# Side-chain choices for a nanobody against a DUF3299 protein

How can a binder cover greasy side chains while accommodating the charges among them? This site, on a DUF3299 domain-containing protein from Planctomycetota, poses that problem across a surface made mostly of loops. Every structure and binding outcome described here is computed, not measured.

Target sequence: MVESPVEAPVAEAPAETPPSRLSDQTFDDIKFDIEPDAPFDRSMLTDKVRELDGERIRIRGYILPTAQQRGIKRFVLVRDNQECCFGPGAALYDCILVTMQEGETAEFSVRPVAVEGEFAIDEFVGPDGTTLAIYRLTGEAVE

Starting nanobody: EVQLVESGGGVVQPGGSLRLSCVASRIGYKLNVVAWYRQTPGNQRDWLATITYGGRTNYADSVKGRFTVSRDNAKNTVYLQMNSLRPEDTALYYCRDIINDYWGQGTLVTVSS

Here is the predicted structure of the unmutated complex.
């Protein structure tokens, strides 16, 4: 007869939270000082950026074009629709790798969108060992 | 489904040049950060060069100075210009979109007398 004591208590809360408690941010809020083409080091991040790690935010940008127009589960959000990001150097803070949470998707738009979700500092390292991106967002909604 | 497609491989003499191309199989798919690799039988794929969407490049030491990666975003194409080819450059060459993790099936380059 057993059984099953309650499992691990840790059901991290589902990603469902009230939207009105989001922290509004811009790409200017997540900049930091770094020389052109310099390799990334975490000590370069501002206190503001470090405090956003793990927090729910809303941020506006452009979806980098892909083949998909609807049902997009992963995309890159960029500061400017005419530039691409990915390090090294200052390009690191001008893009966010977005993955939509389970059950949610985005539609492509040529206009800026607002993405809401959990922000994280998480390095994406390329095959040459260069950090290419440092920001991720688990997308809860795209407006 | 997206698959990358390499082309431009062939047989060349040592000291020769080839230009490889990498495109996406699906119309409308935009290549992101693209890397070139090569593989000889029985070995892992070796990284050669990376180009970001904005055009920044990096190279493995073994090809630096001889190979140049470039892109034309209007044509959604990435190139690998290979100069001063040597017999040890003989391999199957692959491109990969490393942001979305799509690969091509490879194009064969043979450098021999």
């Amino acid at each position: 007869m057993v059984e099953s004591p309650v499992e691990a208590p840790v059901a991290e809360a589902p990603a469902e939270t009230p939207p009105s408690r989001l922290s509004d941010q811009t790409f200017d809020d997540i900049k930091f000082d770094i020389e052109p083409d310099a390799p990334f080091d975490r000590s370069m991040l501002t206190d503001k950026v470090r405090e956003l790690d793990g927090e729910r935010i809303r941020i506006r940008g452009y979806i980098l074009p892909t083949a998909q127009q609807r049902g997009i589960k992963r995309f890159v959000l960029v500061r400017d629709n005419q530039e691409c990001c990915f390090g090294p150097g200052a390009a690191l803070y001008d893009c966010i790798l977005v993955t939509m949470q389970e059950g949610e998707t985005a539609e492509f738009s040529v206009r800026p969108v607002a993405v809401e979700g959990e922000f994280a500092i998480d390095e994406f390292v390329g095959p040459d060992g260069t950090t290419l991106a440092i920001y991720r967002l688990t997308g809860e909604a795209v407006e | 489904e997206v698959q990358l497609v390499e082309s431009g491989g062939g047989v060349v003499q040592p000291g020769g040049s080839l230009r490889l191309s990498c495109v996406a199989s699906r119309i409308g798919y935009k290549l992101n950060v693209v890397a070139w690799y090569r593989q000889t039988p029985g070995n892992q794929r070796d990284w050669l060069a990376t180009i970001t969407y904005g055009g920044r490049t990096n190279y493995a030491d073994s090809v630096k100075g001889r190979f140049t990666v470039s892109r034309d975003n209007a044509k959604n194409t990435v190139y690998l210009q290979m100069n001063s080819l040597r017999p040890e450059d003989t391999a199957l060459y692959y491109c990969r979109d490393i942001i979305n993790d799509y690969w091509g099936q490879g194009t064969l380059v043979t450098v021999s007398s």

Numbering runs sequentially along each chain, without an antibody scheme. Each round makes replacements in the template, the best design so far. Replaced residues always belong to the nanobody, whose binding loops are CDR1, CDR2 and CDR3.

## Round 1: Tyr29Leu, Val33Ile, Thr50Glu, Tyr53Arg

What follows from changing CDR1 and CDR2 together?

Prediction: The variant comes out far behind, with no reliable binding pose. In the template, Val33 rests on target Phe86, while the other three only graze the target. Glu50 might bring an unwelcome charge near target Pro127, but no single cause can be isolated.

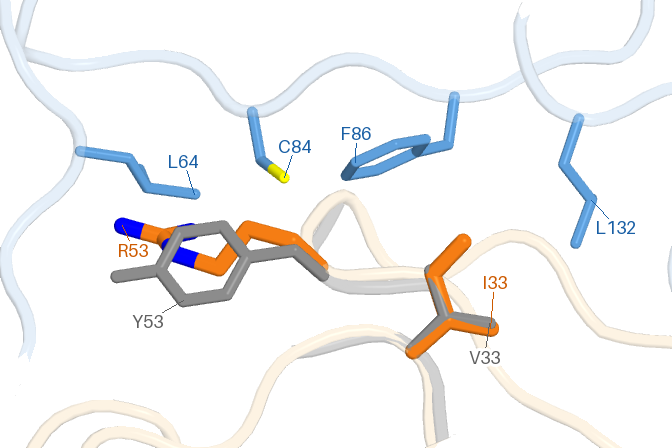
Tyr53Arg and Val33Ile are laid onto the template's pose near target Cys84 and Phe86, with old side chains gray, new ones orange and target residues blue. These views use one predicted model apiece and draw its polar contacts as dashes; the text follows the consensus of the predictions, so the two can differ.

## Round 2: Ile99Val

Does removing one carbon from this CDR3 side chain matter?

Prediction: The effect is neutral, and the template stays. Isoleucine reaches target Phe86 and Phe124, whereas valine keeps only Phe86. A smaller hydrophobic group apparently suffices here.

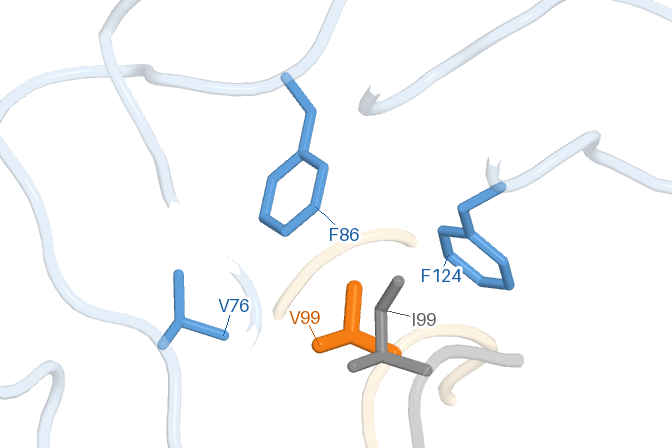
Ile99Val is shown with target Val76, Phe86 and Phe124.

## Round 3: Arg26Glu, Tyr53Trp

How does a CDR1 charge reversal combine with a larger CDR2 ring?

Prediction: The pair is predicted to bind worse. Trp53 settles against target Cys84, which tyrosine only brushes, but Glu26 gives up most of arginine's contact with target Ala67. That loss may outweigh the gain.

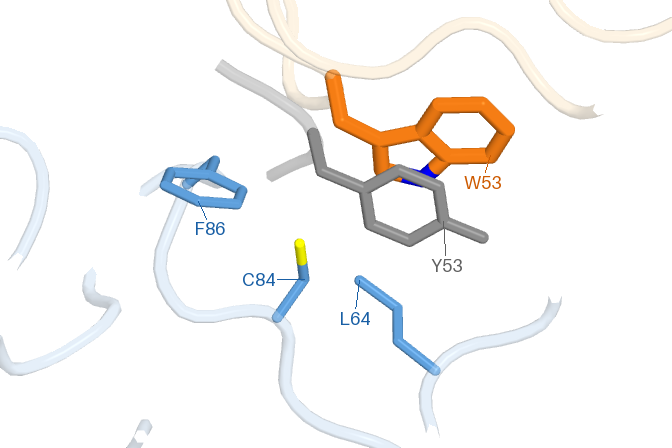
Tyr53Trp is shown with target Leu64, Cys84 and Phe86.

## Round 4: Ile27Leu, Ile99Thr

What happens when isoleucines in CDR1 and CDR3 are both replaced?

Prediction: The effect is strongly negative, and no dependable pose emerges. Ile27 hardly meets target Ala67, whereas Ile99 lies against two target phenylalanines. Since similarly sized valine is tolerated at 99, threonine's polar hydroxyl is the likelier culprit.

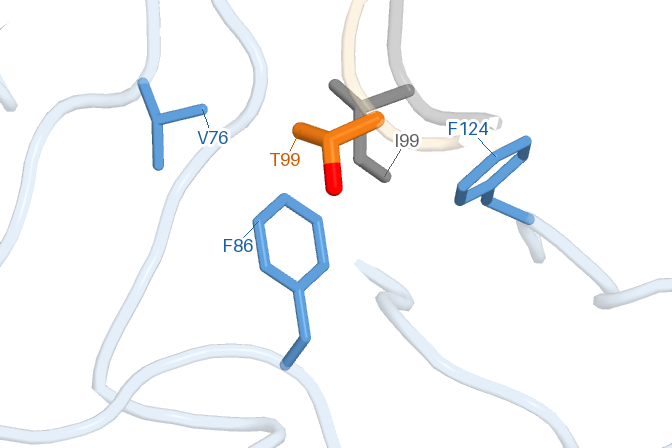
Ile99Thr is shown with target Val76, Phe86 and Phe124.

## Round 5: Tyr29His, Tyr53Arg

How do histidine in CDR1 and arginine in CDR2 compare with two tyrosines?

Prediction: The variant comes out level and is not adopted. His29 firms up a light contact with target Thr66, and Arg53 only skims target Glu83 and Cys84. The backbone of nanobody Ile99 gains a hydrogen bond to target Arg74, without overall benefit.

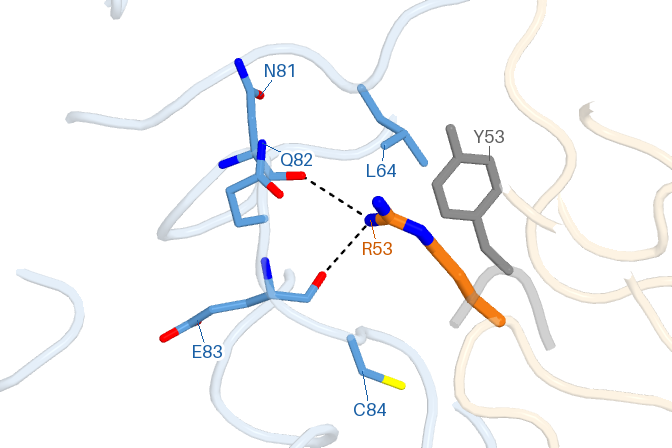
Tyr53Arg is shown with target Gln82, Glu83 and Cys84.

## Round 6: Gly28Asn, Asn32Asp, Tyr53Arg, Ile98Thr

What do polar replacements across all three loops do?

Prediction: This design falls far behind and has no convincing pose. Arg53 is tolerated in round 5, so suspicion shifts to the others. Asp32 would put charge beside greasy target Leu64 and Phe86, Thr98 could weaken isoleucine's hold on target Pro127, and losing Gly28 could restrict the loop.

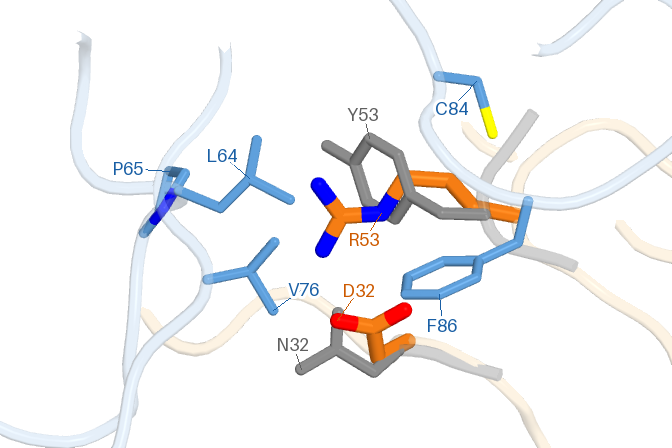
Tyr53Arg and Asn32Asp are shown with target Leu64, Cys84 and Phe86.

## Round 7: Ile27Asn, Gly28Gln, Tyr29Leu, Asn58Leu

What if three neighbors in CDR1 change along with one CDR2 residue?

Prediction: Binding is predicted to be much worse, with no trustworthy placement. The original CDR1 trio lightly touches the target around Ala67. Asn58 hydrogen-bonds to target Asp128, which leucine's side chain cannot do, though the remodelled CDR1 may also contribute.

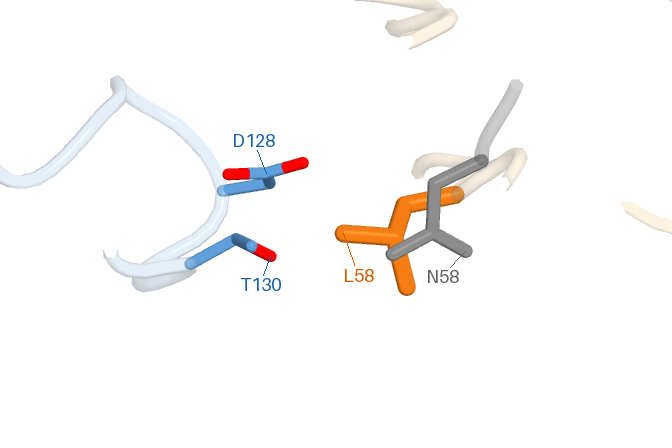
Asn58Leu is shown with target Asp128 and Thr130.

## Round 8: Asn32Pro, Asn58Thr

How does the nanobody fare with proline in CDR1 and threonine in CDR2?

Prediction: It comes out ahead and becomes the template. Pro32 packs against target Phe86, which asparagine only grazes, and Thr58 preserves the hydrogen bond to target Asp128. Framework Tyr37 loses contact with target Pro127. Proline's nonpolar ring plausibly suits the phenylalanine, but neither replacement is tested alone.

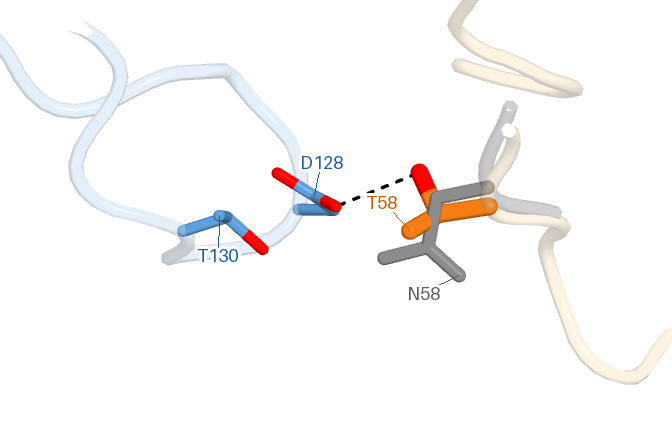
Asn58Thr is shown with target Asp128 and Thr130.

## Round 9: Thr52Ser

What is one methyl group in CDR2 worth?

Prediction: The effect of removing it is negative. Threonine brushes target Gly87 and Leu132, while serine makes no lasting contact. The methyl may fill a small gap or steady the loop.

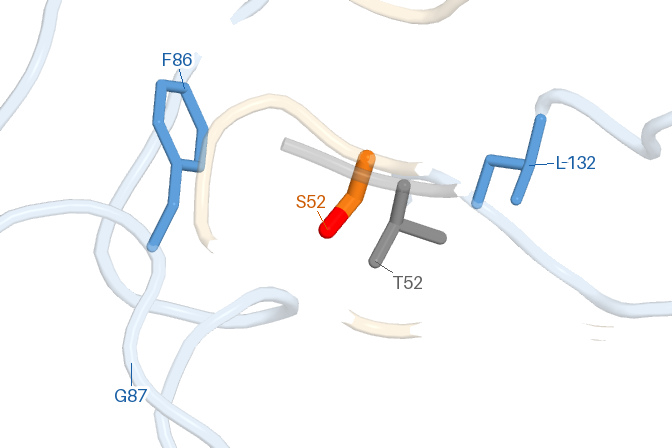
Thr52Ser is shown with target Phe86, Gly87 and Leu132.

## Round 10: Thr52Ala, Ile99Asn

What results from alanine in CDR2 and an amide in CDR3?

Prediction: The variant lands far behind, without a credible pose. Asn99 would offer a polar group to target Phe86 and Phe124 in place of hydrocarbon. Shrinking Thr52 already costs something in round 9, so both replacements may contribute.

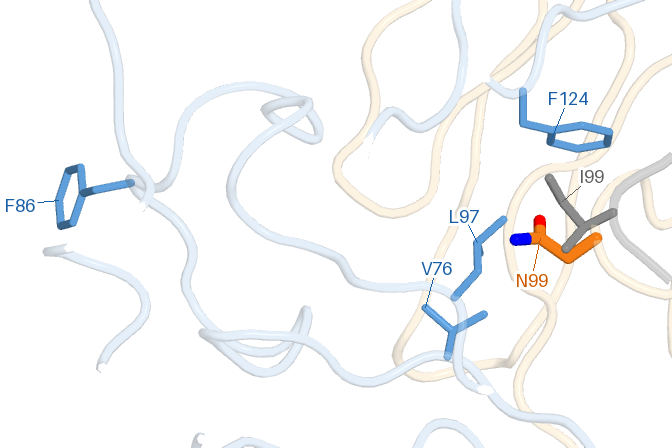
Ile99Asn is shown with target Val76, Phe86 and Phe124.

## Round 11: Tyr29Phe, Ile98Asn

What happens when CDR1 loses a hydroxyl and CDR3 gains an amide?

Prediction: The design is predicted to bind worse. Phe29 retains tyrosine's contacts with target Thr66 and Ala67. Ile98 packs against target Pro127 and Leu132, but Asn98 merely skims Phe124 and Pro127, making lost hydrophobic contact the likelier explanation.

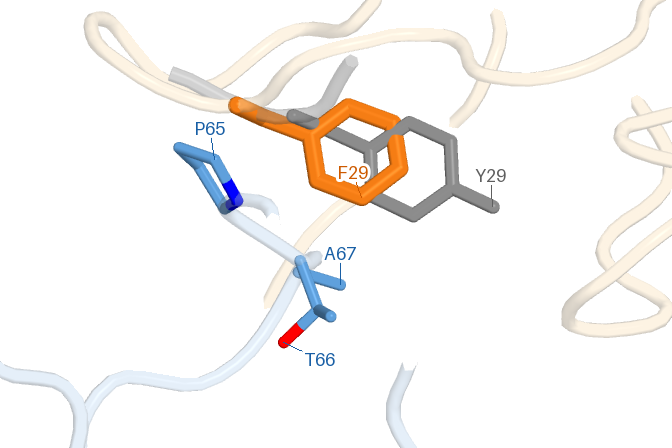
Tyr29Phe is shown with target Pro65, Thr66 and Ala67.

## Round 12: Tyr29Leu

Does an aromatic ring matter at this CDR1 position?

Prediction: The effect is neutral, leaving the template unchanged. Leu29 keeps target Thr66 and releases Ala67, while nanobody Pro32 picks up target Leu64. This suggests that Leu29 alone does not explain rounds 1 and 7.

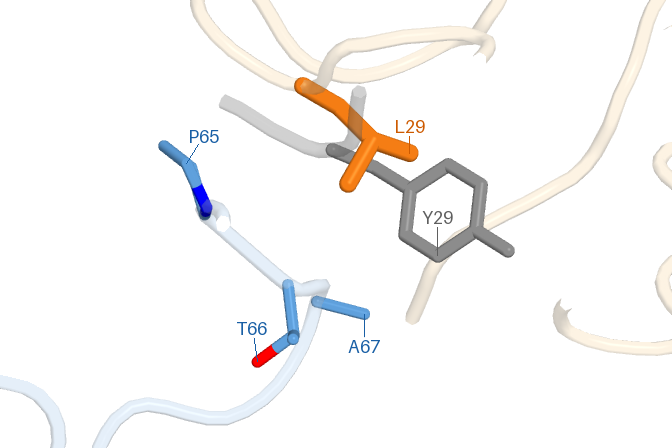
Tyr29Leu is shown with target Pro65, Thr66 and Ala67.

## Round 13: Arg26Met, Tyr53Phe, Gly54Arg, Ile99Glu

How does redistributing charge across the three loops turn out?

Prediction: The effect is strongly negative, and the pose is unresolved. Met26 cannot reproduce arginine's hydrogen bond to the backbone of target Ala67, and Glu99 would bring charge against target Phe86 and Phe124. The CDR2 replacements, near target Cys85, further obscure the cause.

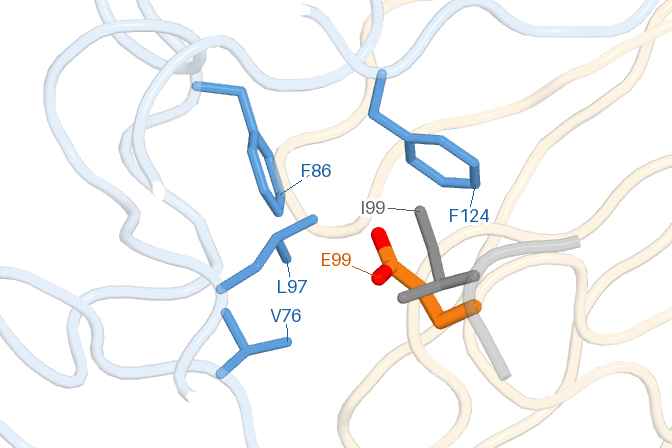
Ile99Glu is shown with target Val76, Phe86 and Phe124.

## Round 14: Leu31Ile

Does moving a side-chain branch in CDR1 make a difference?

Prediction: The variant is predicted to bind better and becomes the template. Neither side chain holds a steady target contact, so the effect is probably indirect, through loop shape. Framework Gln3 gains a hydrogen bond to the backbone of target Ala67, and nanobody Pro32 reaches target Leu64. Contacts from nanobody Tyr29, Lys30 and Arg56 are lost in exchange.

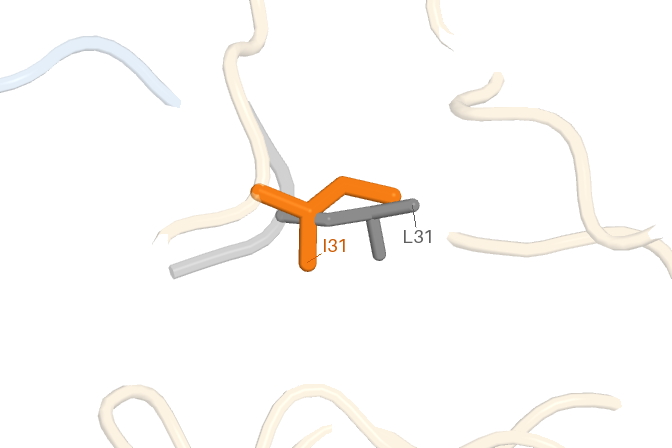
Leu31Ile is shown with no target residue close enough to draw.

## Round 15: Val33Leu, Arg56Thr, Ile99Tyr, Asn100Gly

What comes of enlarging two side chains and shrinking two others?

Prediction: The effect is positive, and all four enter the template. Tyr99 gives up target Phe86 but packs against Val76, Phe124 and Leu132. It also hydrogen-bonds to the backbone of target Leu132 and, through its own backbone, to target Arg74. Leu33 switches from target Phe86 to Leu132, Thr56 loses a hydrogen bond to the backbone of target Pro88, and Gly100 makes only light contact.

Tyrosine's greasy ring and partnered polar groups may explain the gain, though its share is not isolated. The gain comes despite nanobody Arg96 approaching the like charge of target Arg74.

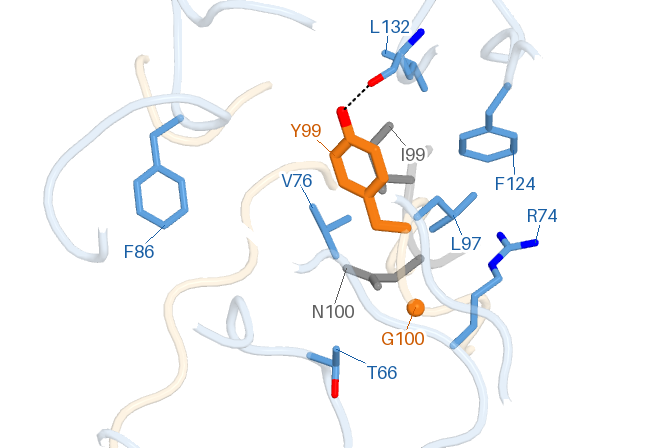
Ile99Tyr and Asn100Gly are shown with target Arg74, Val76, Phe124 and Leu132.

## Round 16: Asp101Leu

What happens when an acidic CDR3 side chain turns hydrophobic?

Prediction: The variant comes out far behind. Both side chains lie against target Arg74, but only aspartate offers an opposite charge, which probably matters. Neither easing the Arg96 charge conflict nor a new contact between nanobody Tyr29 and target Phe108 compensates.

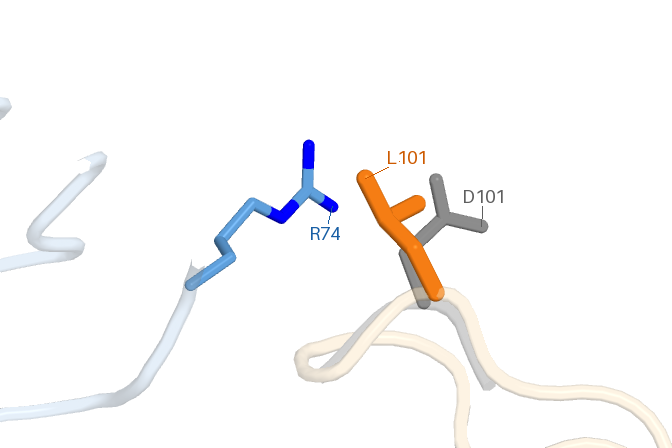
Asp101Leu is shown with target Arg74.

## Round 17: Ile31Leu, Pro32Asp, Tyr99Val, Gly100Gln

How do adjacent pairs of replacements in CDR1 and CDR3 fare?

Prediction: Binding is predicted to be much worse, and the pose shifts. Leu31 loses the contacts that Ile31 now makes with target Thr66 and Ala67, and Asp32 hardly reaches target Leu64 and Phe86. Val99 trades tyrosine's broad packing for target Phe86 alone. Gln100 gains a hydrogen bond to the backbone of target Arg74, apparently too little to offset these losses.

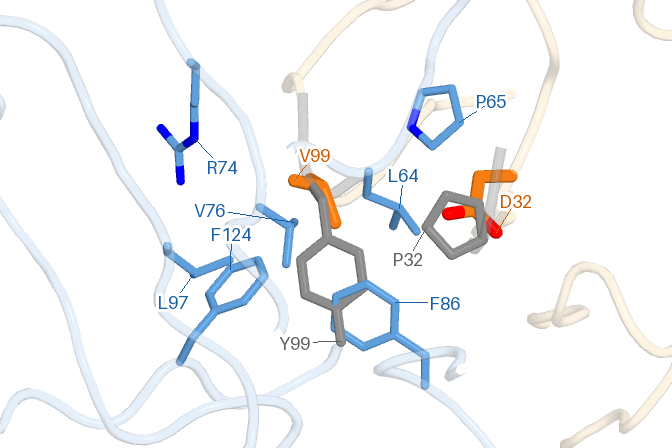
Tyr99Val and Pro32Asp are shown with target Leu64, Val76, Phe86 and Phe124.

## Round 18: Leu33Ile, Tyr102Asn

What does an isomer swap in CDR1 do alongside a smaller CDR3 side chain?

Prediction: The effect is strongly negative, with a displaced pose. Ile33 keeps target Leu132 and adds Phe86, and CDR2 gains hydrogen bonds to that phenylalanine's backbone. Asn102, however, abandons tyrosine's contacts with target Thr66, Ala67 and Gln68, which is the more likely cause.

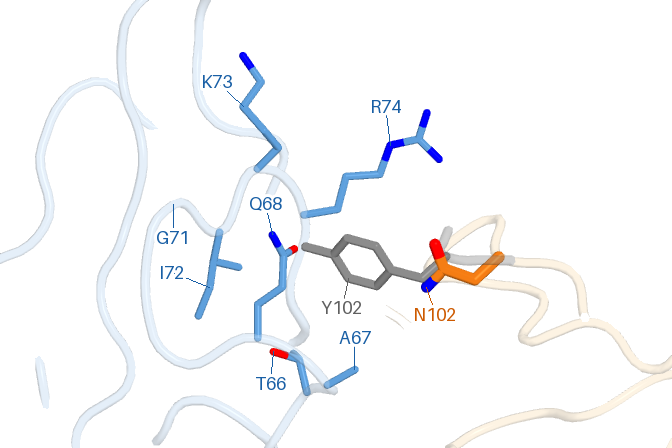
Tyr102Asn is shown with target Thr66, Ala67 and Gln68.

## The resulting design

The best design comes from round 15 and is predicted to bind far better than the start, with a confidently modelled interface. It carries Leu31Ile, Asn32Pro, Val33Leu, Arg56Thr, Asn58Thr, Ile99Tyr and Asn100Gly.

Final nanobody: EVQLVESGGGVVQPGGSLRLSCVASRIGYKIPLVAWYRQTPGNQRDWLATITYGGTTTYADSVKGRFTVSRDNAKNTVYLQMNSLRPEDTALYYCRDIYGDYWGQGTLVTVSS

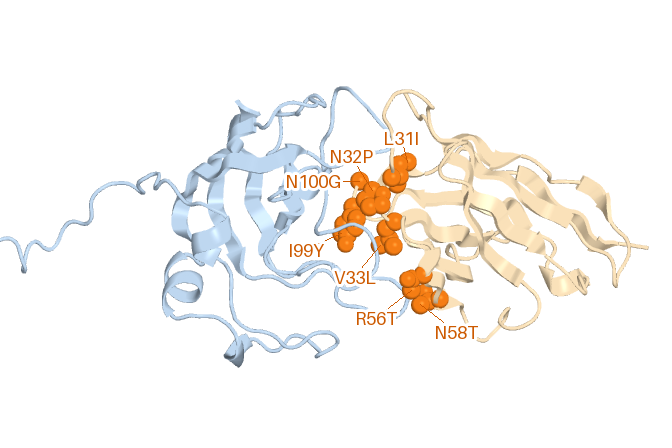
The complex shows the target in pale blue and the nanobody in pale orange, with side chains that differ from the start as orange spheres.

## What this target wants

The predictions favor hydrophobic cover for target Leu64, Val76, Phe86, Phe124, Pro127 and Leu132, supplied by nanobody Pro32, Leu33, Trp47, Ile98 and Tyr99. They also favor nanobody Ile31 and an aromatic Tyr102 against target Thr66 and Ala67. Among polar residues, they support acidic Asp101 beside target Arg74, a hydrogen-bond donor at 58 for target Asp128, and threonine over serine at 52. Nanobody position 29 appears permissive.

They argue against stripping the charge from 101 and, less firmly because other replacements accompany them, against aspartate at 32, small polar side chains at 98, 99 or 102, and glutamate at 99.